# Exploring a minibinder's interface with a Paenibacillus BC1872 family protein

The starting design is a 94-residue minibinder that lays three helices against its target, a BC1872 family protein from Paenibacillus. All structures and binding effects here come from computation, not measurement.

Target sequence: MNRDEVIAKWNSMQPRERDAWIAKDVMCWSVYRYDKDVPERCYYMLVNESFDSVVNEVGWNAGERKTEEEAWEDCPHFTTDISAAWEVIEKAEIMDRIQLGLYPTSFGKWIAKSYMAGYENCRVQADSAPEAICLAALIATQGEGIEE

Starting design: SNSPEYVLESSIEIFEEVIENLSERGKRLFKKVALYLILFFAKRDEEASRRMKEFLDEFVDAESEEGQREAVREAVEFLKEYLREYRRRHGRRR

Folding the sequences together gives this model.
Amino acid sequence: MNRDEVIAKWNSMQPRERDAWIAKDVMCWSVYRYDKDVPERCYYMLVNESFDSVVNEVGWNAGERKTEEEAWEDCPHFTTDISAAWEVIEKAEIMDRIQLGLYPTSFGKWIAKSYMAGYENCRVQADSAPEAICLAALIATQGEGIEE
Amino acid sequence: SNSPEYVLESSIEIFEEVIENLSERGKRLFKKVALYLILFFAKRDEEASRRMKEFLDEFVDAESEEGQREAVREAVEFLKEYLREYRRRHGRRR
């Protein structure tokens, strides 16, 4: 996806759909289907990529869900909760070596951008800091030139 | 850290605490960590992944808290043996 395609998809989504997109494609979490020979005991559960996060239940409380969609809804509110959005910045810096910066504007908006060469198209403006962080991270991970 | 030794050691400690206090949080934590381990082993040792799923199956199928505790104890014993063998293969390099 190019920048305009990411933004168009983002704009078509509800906040929880955006959060699930972050969980899957930026945070690299998975939904595991636990299979049993008795269908009533089958379930889906969101599984954090980080062992420490699973153990400490950081930013989420995954449950046994009947569908994959419901399991994704257990993800953190990355796009509306600044503490959750900060996990996105840390993941990008540590795992993908994308250095995101965040700045308020005089109009009550927020700008997020990358200081990495080749990531200049990640610059976005959004109504809130969590949204700016998350959208910039999506552009950075969906764009060409991410080889880390 | 996602190092195998750290993951194995920490899972054992967690499961031992779950055995002592089989609260709703402890049951949930066992399931979450068991699923993590199934995926963790699937990348490294498919037989270990299958064994871990068997313990989770036993836990889910248990009809009593004692049955649930027994499933967790079996998982602990498996992980301890696995960690012992892991250390033998990797700790003897230096």
């Amino acid at each position: 996806m190019n920048r305009d395609e990411v933004i168009a998809k983002w704009n078509s989504m509800q906040p929880r759909e955006r959060d699930a997109w972050i969980a899957k494609d930026v945070m690299c979490w998975s939904v595991y289907r636990y299979d049993k020979d008795v269908p009533e005991r089958c379930y889906y559960m969101l599984v954090n990529e980080s062992f420490d996060s699973v153990v400490n239940e950081v930013g989420w409380n995954a449950g046994e869900r009947k569908t994959e969609e419901e399991a994704w809804e257990d993800c953190p509110h990355f796009t509306t909760d600044i503490s959750a959005a900060w996990e996105v910045i840390e993941k990008a810096e540590i795992m993908d070596r994308i250095q995101l910066g965040l700045y308020p504007t005089s109009f009550g908006k927020w700008i997020a951008k990358s200081y990495m060469a080749g990531y200049e198209n990640c610059r976005v403006q959004a109504d809130s800091a969590p949204e700016a962080i998350c959208l910039a991270a999506l552009i950075a991970t969906q764009g060409e030139g991410i080889e880390e | 850290s996602n190092s195998p030794e750290y993951v194995l050691e920490s899972s054992i400690e967690i499961f031992e605490e779950v055995i002592e206090n089989l609260s709703e949080r402890g049951k949930r934590l066992f399931k979450k960590v068991a699923l993590y381990l199934i995926l963790f082993f699937a990348k490294r040792d498919e037989e270990a992944s299958r064994r871990m799923k068997e313990f989770l199956d036993e836990f889910v199928d248990a009809e009593s808290e004692e049955g649930q505790r027994e499933a967790v104890r079996e998982a602990v014993e498996f992980l301890k043996e696995y960690l012992r063998e892991y250390r033998r293969r990797h700790g003897r390099r230096r």

Binder helix 1 rests on the target's Phe51, Asp52 and Val55. Helix 2 covers target strand residues Tyr32, Met45 and Val47 and forms salt bridges to Glu57 and Glu64. Helix 3 meets the target's Tyr34, Lys36 and Arg41. Each design is made from, and compared with, the best so far, called the reference.

## 1. Valine in place of Leu56

Leu56, in binder helix 3, leans against target Tyr34. The mutation is predicted to weaken binding. Valine still reaches the ring, but being shorter and branched near the backbone, it probably fits this helical site less well.

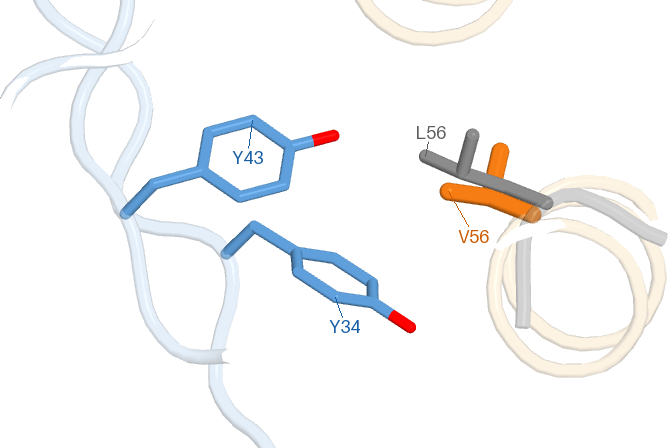
Valine (orange) in place of Leu56 (gray), with target Tyr34 and Tyr43 in blue. These views use one predicted model apiece and draw its polar contacts as dashes; a bond that most other predictions lack is treated as absent in the text.

## 2. Glutamine in place of Leu39

In helix 2, Leu39 contacts target Tyr32 and Val47. The modelled interface deteriorates. Glutamine keeps Tyr32 and hydrogen-bonds to target Ser30 but loses Val47, suggesting that a polar bond does not repay the lost hydrophobic contact.

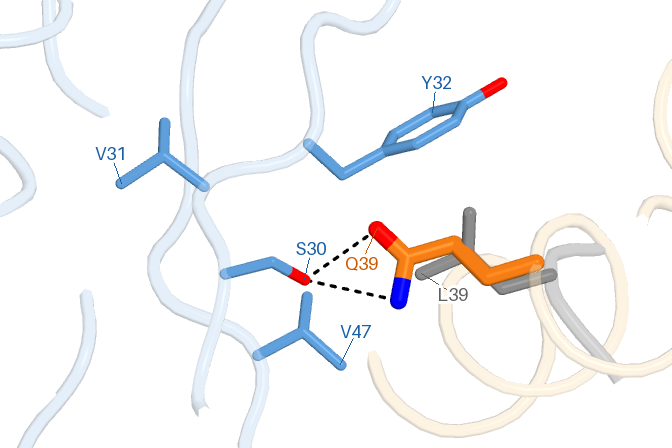
Glutamine in place of Leu39, near target Ser30, Tyr32 and Val47.

## 3. Leucine in place of Arg28, valine in place of Lys32

Both original helix 2 residues form salt bridges with target Glu57, and Lys32 also touches target Ala62 and bonds to its backbone. This design is a far poorer predicted binder, and it cannot be placed reliably on the target. Removing both positive partners of Glu57 is a plausible cause, though neither mutation is tested alone.

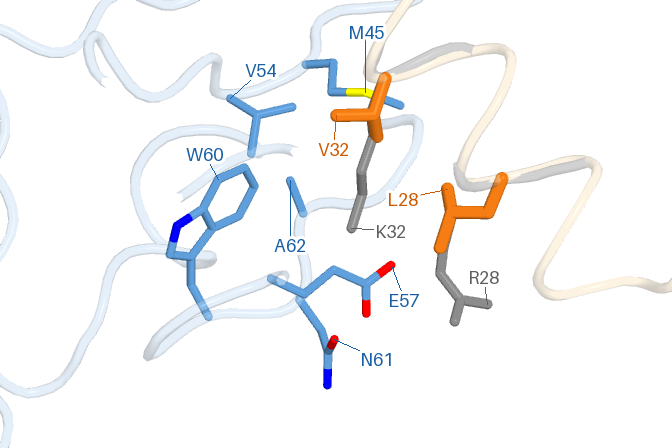
Leucine and valine in place of Arg28 and Lys32, overlaid on the reference pose near target Glu57, Asn61 and Ala62.

## 4. Histidine in place of Tyr6, phenylalanine in place of Ile38

Tyr6 in helix 1 lies against target Phe51 and Asp52, hydrogen-bonding to the latter, while Ile38 in helix 2 touches target Tyr32. The pair is predicted to be damaging. Histidine retains only the hydrogen bond, and phenylalanine finds no lasting contact, so lost packing at either site could be responsible.

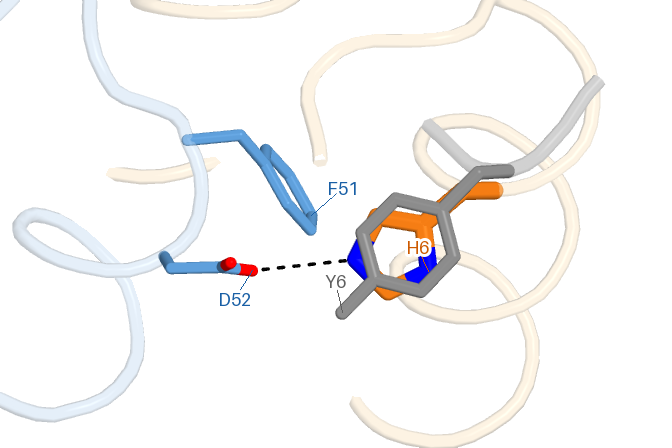
Histidine in place of Tyr6, beside target Phe51 and Asp52.

## 5. Asparagine in place of Lys31, glutamate in place of Asp61

Lys31 in helix 2 pairs with target Glu64, and Asp61 in helix 3 with target Lys36 and Arg41. Predicted binding weakens sharply, and no dependable arrangement emerges. Asparagine removes a charge and glutamate moves one outward, which may disturb both sets of salt bridges.

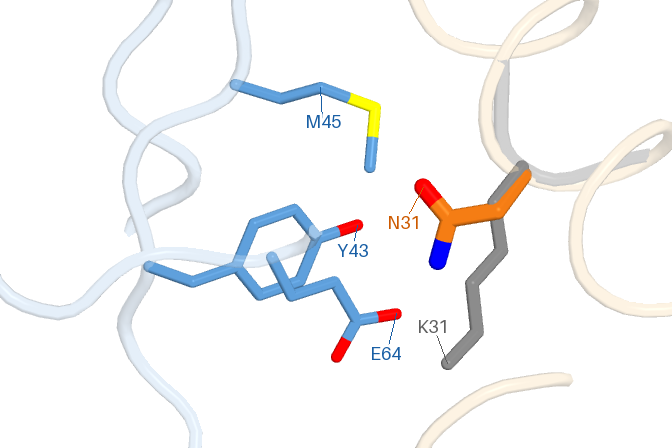
Asparagine in place of Lys31, overlaid on the reference pose near target Tyr43, Met45 and Glu64.

## 6. Isoleucine in place of Val60

Val60 in helix 3 nestles against target Tyr34 and Arg41. The mutation is predicted to be severely damaging. The extra carbon may crowd this site, but the binder's placement is too uncertain for contacts to explain the result.

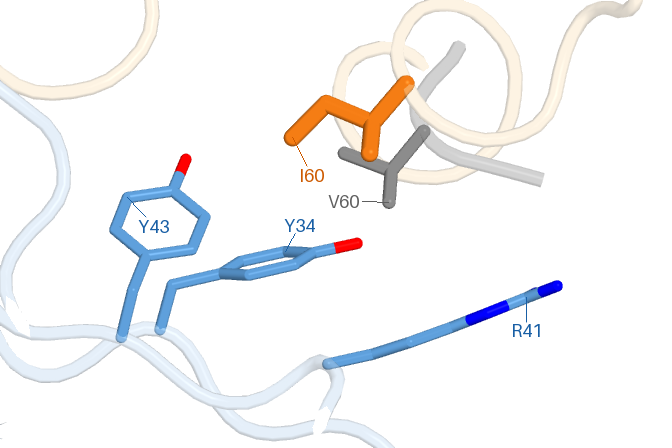
Isoleucine in place of Val60, with target Tyr34, Arg41 and Tyr43.

## 7. Leucine in place of Asp57

Asp57 in helix 3 hydrogen-bonds to target Tyr34 and forms a salt bridge with target Lys36. The result is a much poorer predicted binder, with no trustworthy docking. Leucine can make neither polar interaction, which likely accounts for the loss.

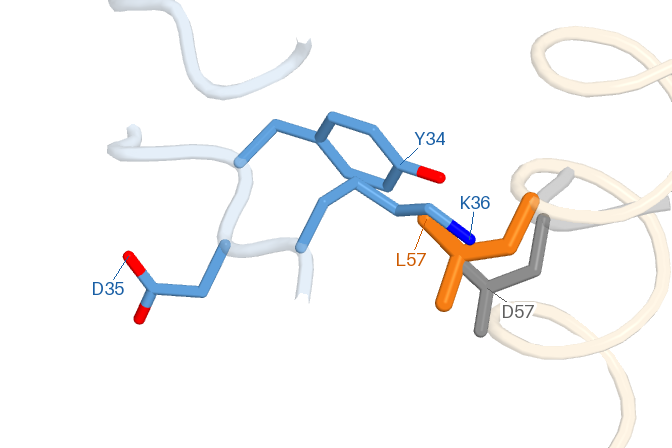
Leucine in place of Asp57, overlaid on the reference pose near target Tyr34, Asp35 and Lys36.

## 8. Serine in place of Asp61

Here Asp61, the partner of target Lys36 and Arg41, changes alone. The modelled interface deteriorates greatly, leaving the binder's position unresolved. A small neutral hydroxyl is presumably a poor substitute for a carboxylate between two positive groups.

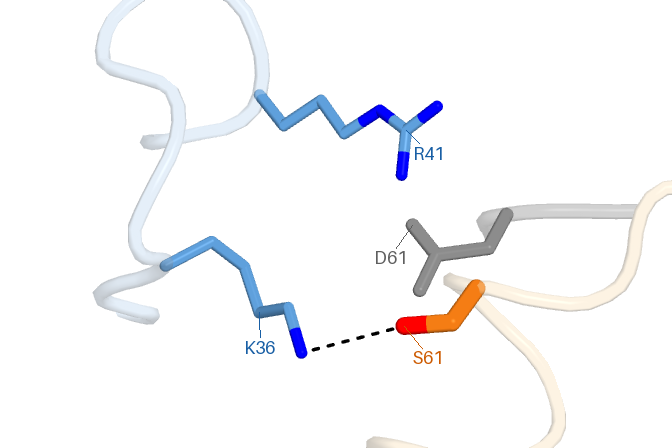
Serine in place of Asp61, with target Lys36 and Arg41.

## 9. Leucine in place of Ser1, alanine in place of Asp61

Ser1, at the binder's tip, only grazes target Asp52, whereas Asp61 holds the salt bridges just described. These mutations are predicted to weaken binding. Leucine makes no persistent contact, alanine just brushes target Arg41, and binder Asp57 loses its bridge to target Lys36. Lost charge is again the likely cause, though the contacts do not explain why this design suffers less than the serine one.

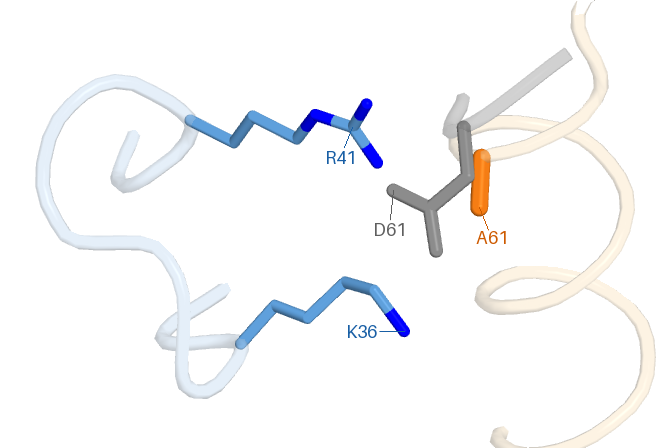
Alanine in place of Asp61, with target Lys36 and Arg41.

## 10. Arginine in place of both Tyr6 and Lys31

Tyr6 engages target Phe51 and Asp52, and Lys31 engages target Glu64. The design is a poorer predicted binder. Arg31 preserves the lysine's interactions, while Arg6 gains a salt bridge to Asp52 but gives up the ring's packing. That points tentatively to position 6.

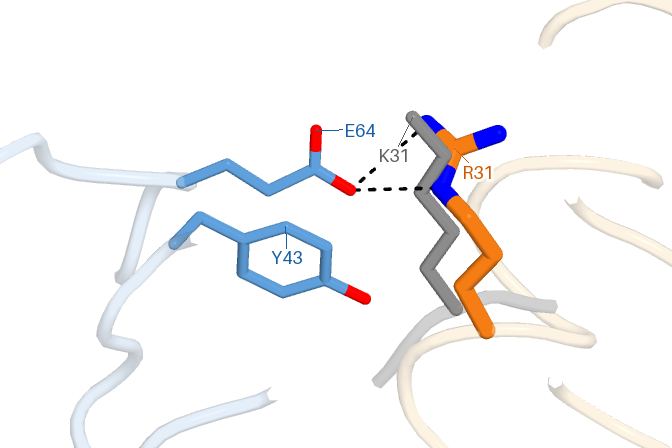
Arginine in place of Lys31, beside target Tyr43 and Glu64.

## 11. Glutamate in place of Asn21, leucine in place of Phe41

Neither Asn21 in helix 1 nor Phe41 in helix 2 touches the target consistently. Together the mutations are predicted to strengthen binding, and this design becomes the reference. The new side chains also lack steady target contacts, but binder Asn2 and Tyr36 now bond to the backbone of target Glu49, and Tyr36 reaches target Val54. One or both mutations may subtly adjust how the helices sit.

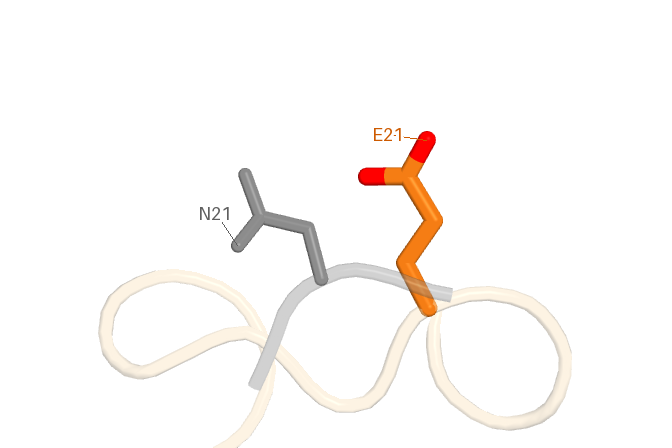
Glutamate in place of Asn21, with no target residue near enough to draw.

## 12. Glutamate in place of Lys53

In the new reference, Lys53 of helix 3 lightly touches target Tyr32, Tyr34 and Asp35. The charge reversal is predicted to be strongly damaging. Glutamate only skims Tyr32, and the recently gained Asn2 bond and contact with target Val54 disappear. Repulsion from target Asp35 may shift the binder.

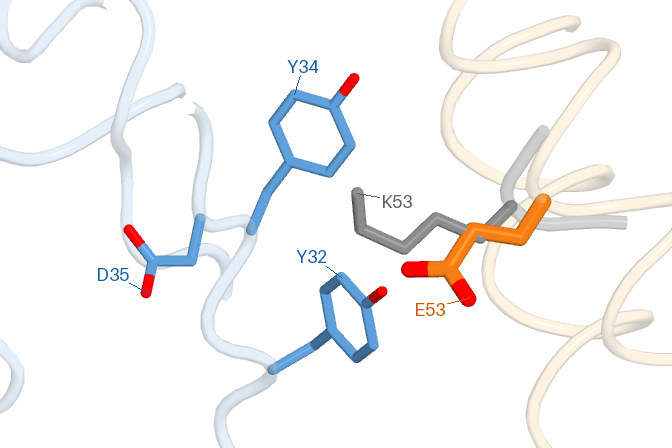
Glutamate in place of Lys53, near target Tyr32, Tyr34 and Asp35.

## 13. Alanine in place of Leu35

Leu35 in helix 2 presses against target Tyr32, Tyr43 and Met45. The modelled interface improves greatly, and the alanine is carried forward in the reference. It touches only Tyr32, but binder Lys31, Val33 and Leu56 gain packing against target Glu64, Phe51 and Tyr32, respectively, while binder Tyr6 leaves Phe51. A smaller side chain probably lets the surrounding surfaces settle closer together.

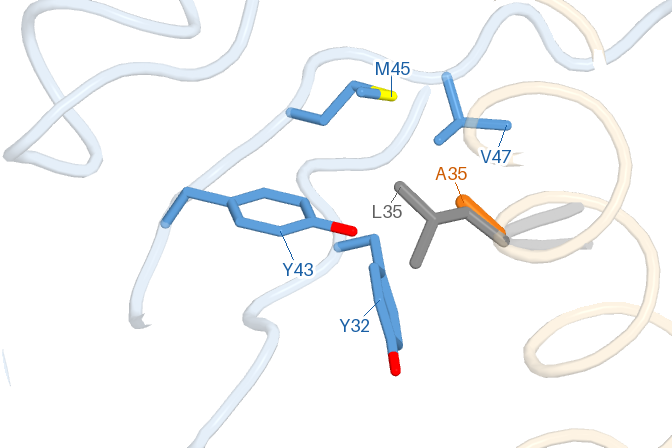
Alanine in place of Leu35, facing target Tyr32, Tyr43, Met45 and Val47.

## 14. Valine in place of Leu39, tyrosine in place of Lys53

Leu39 spans target Tyr32 and Val47, and Lys53 now rests on target Tyr34. This is a far poorer predicted binder. Tyrosine contacts both target rings and bonds to the backbone of target Asp35, but valine misses Val47, and binder Asn2 loses a bond to target Glu49. Losing Val47 echoes design 2, although either mutation could be at fault.

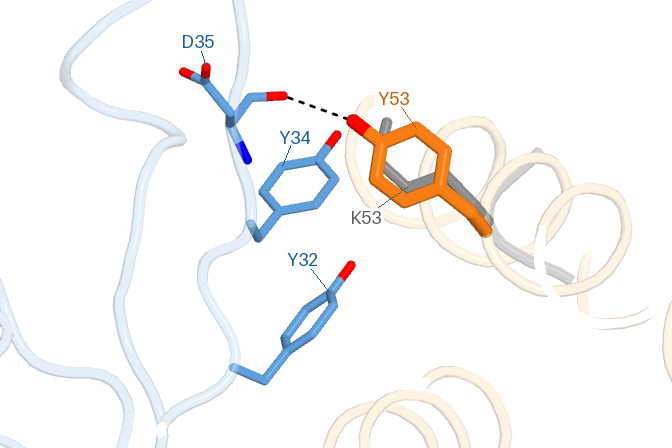
Tyrosine in place of Lys53, near target Tyr32, Tyr34 and Asp35.

## 15. Lysine in place of Tyr6, isoleucine in place of Val60

Tyr6 now touches and hydrogen-bonds to target Asp52, while Val60 contacts target Tyr34. Predicted binding weakens. Lysine forms a salt bridge to Asp52, and isoleucine reaches target Tyr43 as well as Tyr34. Unlike in design 6, the complex is well defined, but added bulk or the missing ring may still carry a cost.

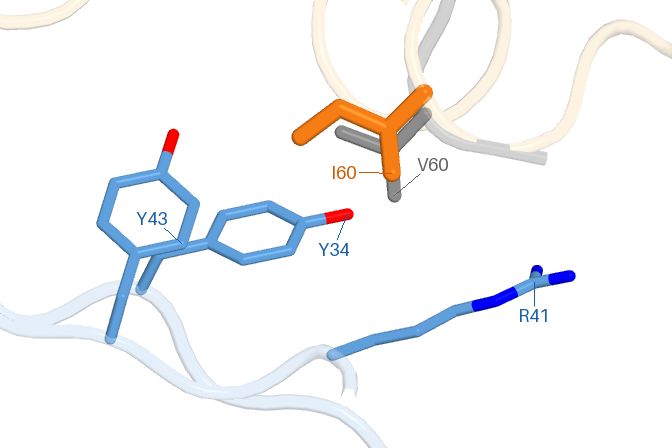
Isoleucine in place of Val60, among target Tyr34, Arg41 and Tyr43.

## 16. Arginine in place of Glu46

Glu46 in helix 3 has no regular partner on the target. The mutation is predicted to be tolerated, with essentially no change, and the reference stays. Arginine finds no partner either, which probably explains why the charge matters little here.

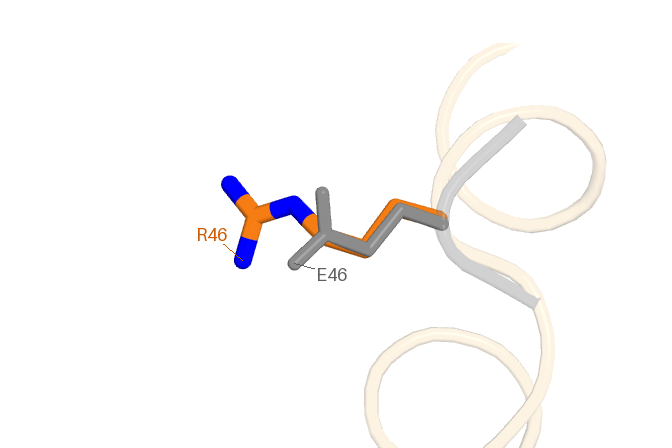
Arginine in place of Glu46, with no target residue close enough to show.

## 17. Phenylalanine in place of Tyr6, leucine in place of Ala35

Tyr6 bonds to target Asp52, and Ala35 sits against target Tyr32. The modelled interface deteriorates steeply. Phenylalanine trades Asp52 for target Phe51, leucine contacts target Tyr32, Met45 and Val47, and binder Asn2 loses its bonds to target Glu49 and Phe51. Design 13 suggests that the restored bulk is costly, and the missing hydroxyl may contribute.

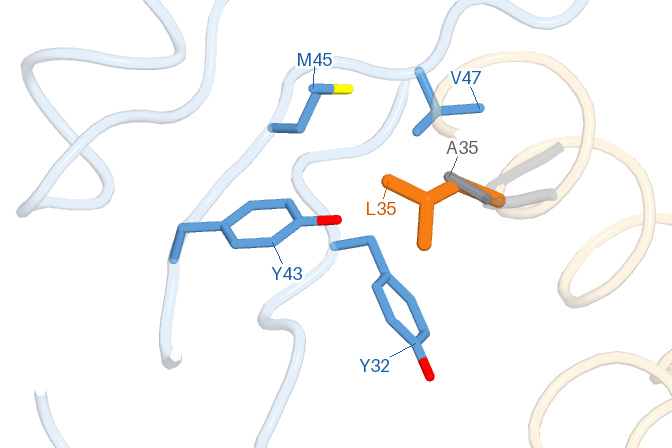
Leucine in place of Ala35, facing target Tyr32, Tyr43, Met45 and Val47.

## The final design and what the target wants

Design 13 is the best overall, carrying glutamate in place of Asn21, alanine in place of Leu35 and leucine in place of Phe41. It is a far better predicted binder than the start, with a confidently modelled interface.

Final design: SNSPEYVLESSIEIFEEVIEELSERGKRLFKKVAAYLILFLAKRDEEASRRMKEFLDEFVDAESEEGQREAVREAVEFLKEYLREYRRRHGRRR

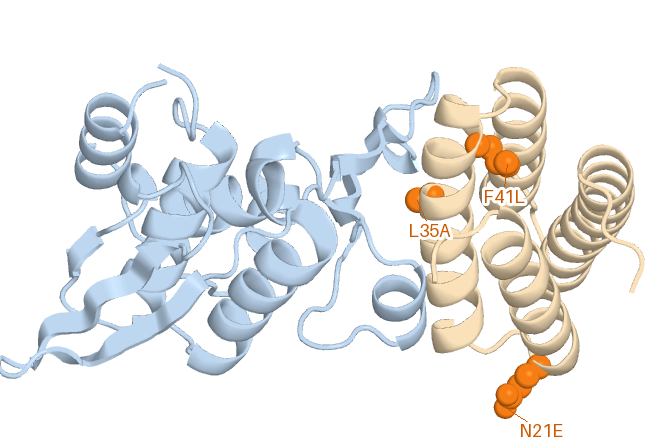
The final complex, with the target pale blue, the binder pale orange and the mutated side chains as orange spheres.

The predictions favor hydrophobic cover for the target's exposed rings: binder Val7, Ile14, Val33 and Tyr36 around target Phe51, and binder Ile38, Leu39, Leu56 and Val60 along target Tyr32 and Tyr34. Fit appears to matter more than bulk, with alanine preferred at binder position 35, leucine at 39 and 56, and valine at 60.

Around this core, they favor complementary polar groups. Binder Lys31 and Lys32 face target Glu64 and Glu57, binder Asp57 bonds to target Tyr34, and binder Asp61 pairs with target Lys36 and Arg41. Binder Asn2 and Tyr6 hydrogen-bond to target Glu49 and Asp52, though positions 6, 31 and 32 are tested only in paired mutations. Away from the interface, Glu21 and Leu41 are favored as a pair.

The predictions argue against neutralizing binder position 57 or 61, placing an acid at 53, making 39 polar, or returning leucine to 35.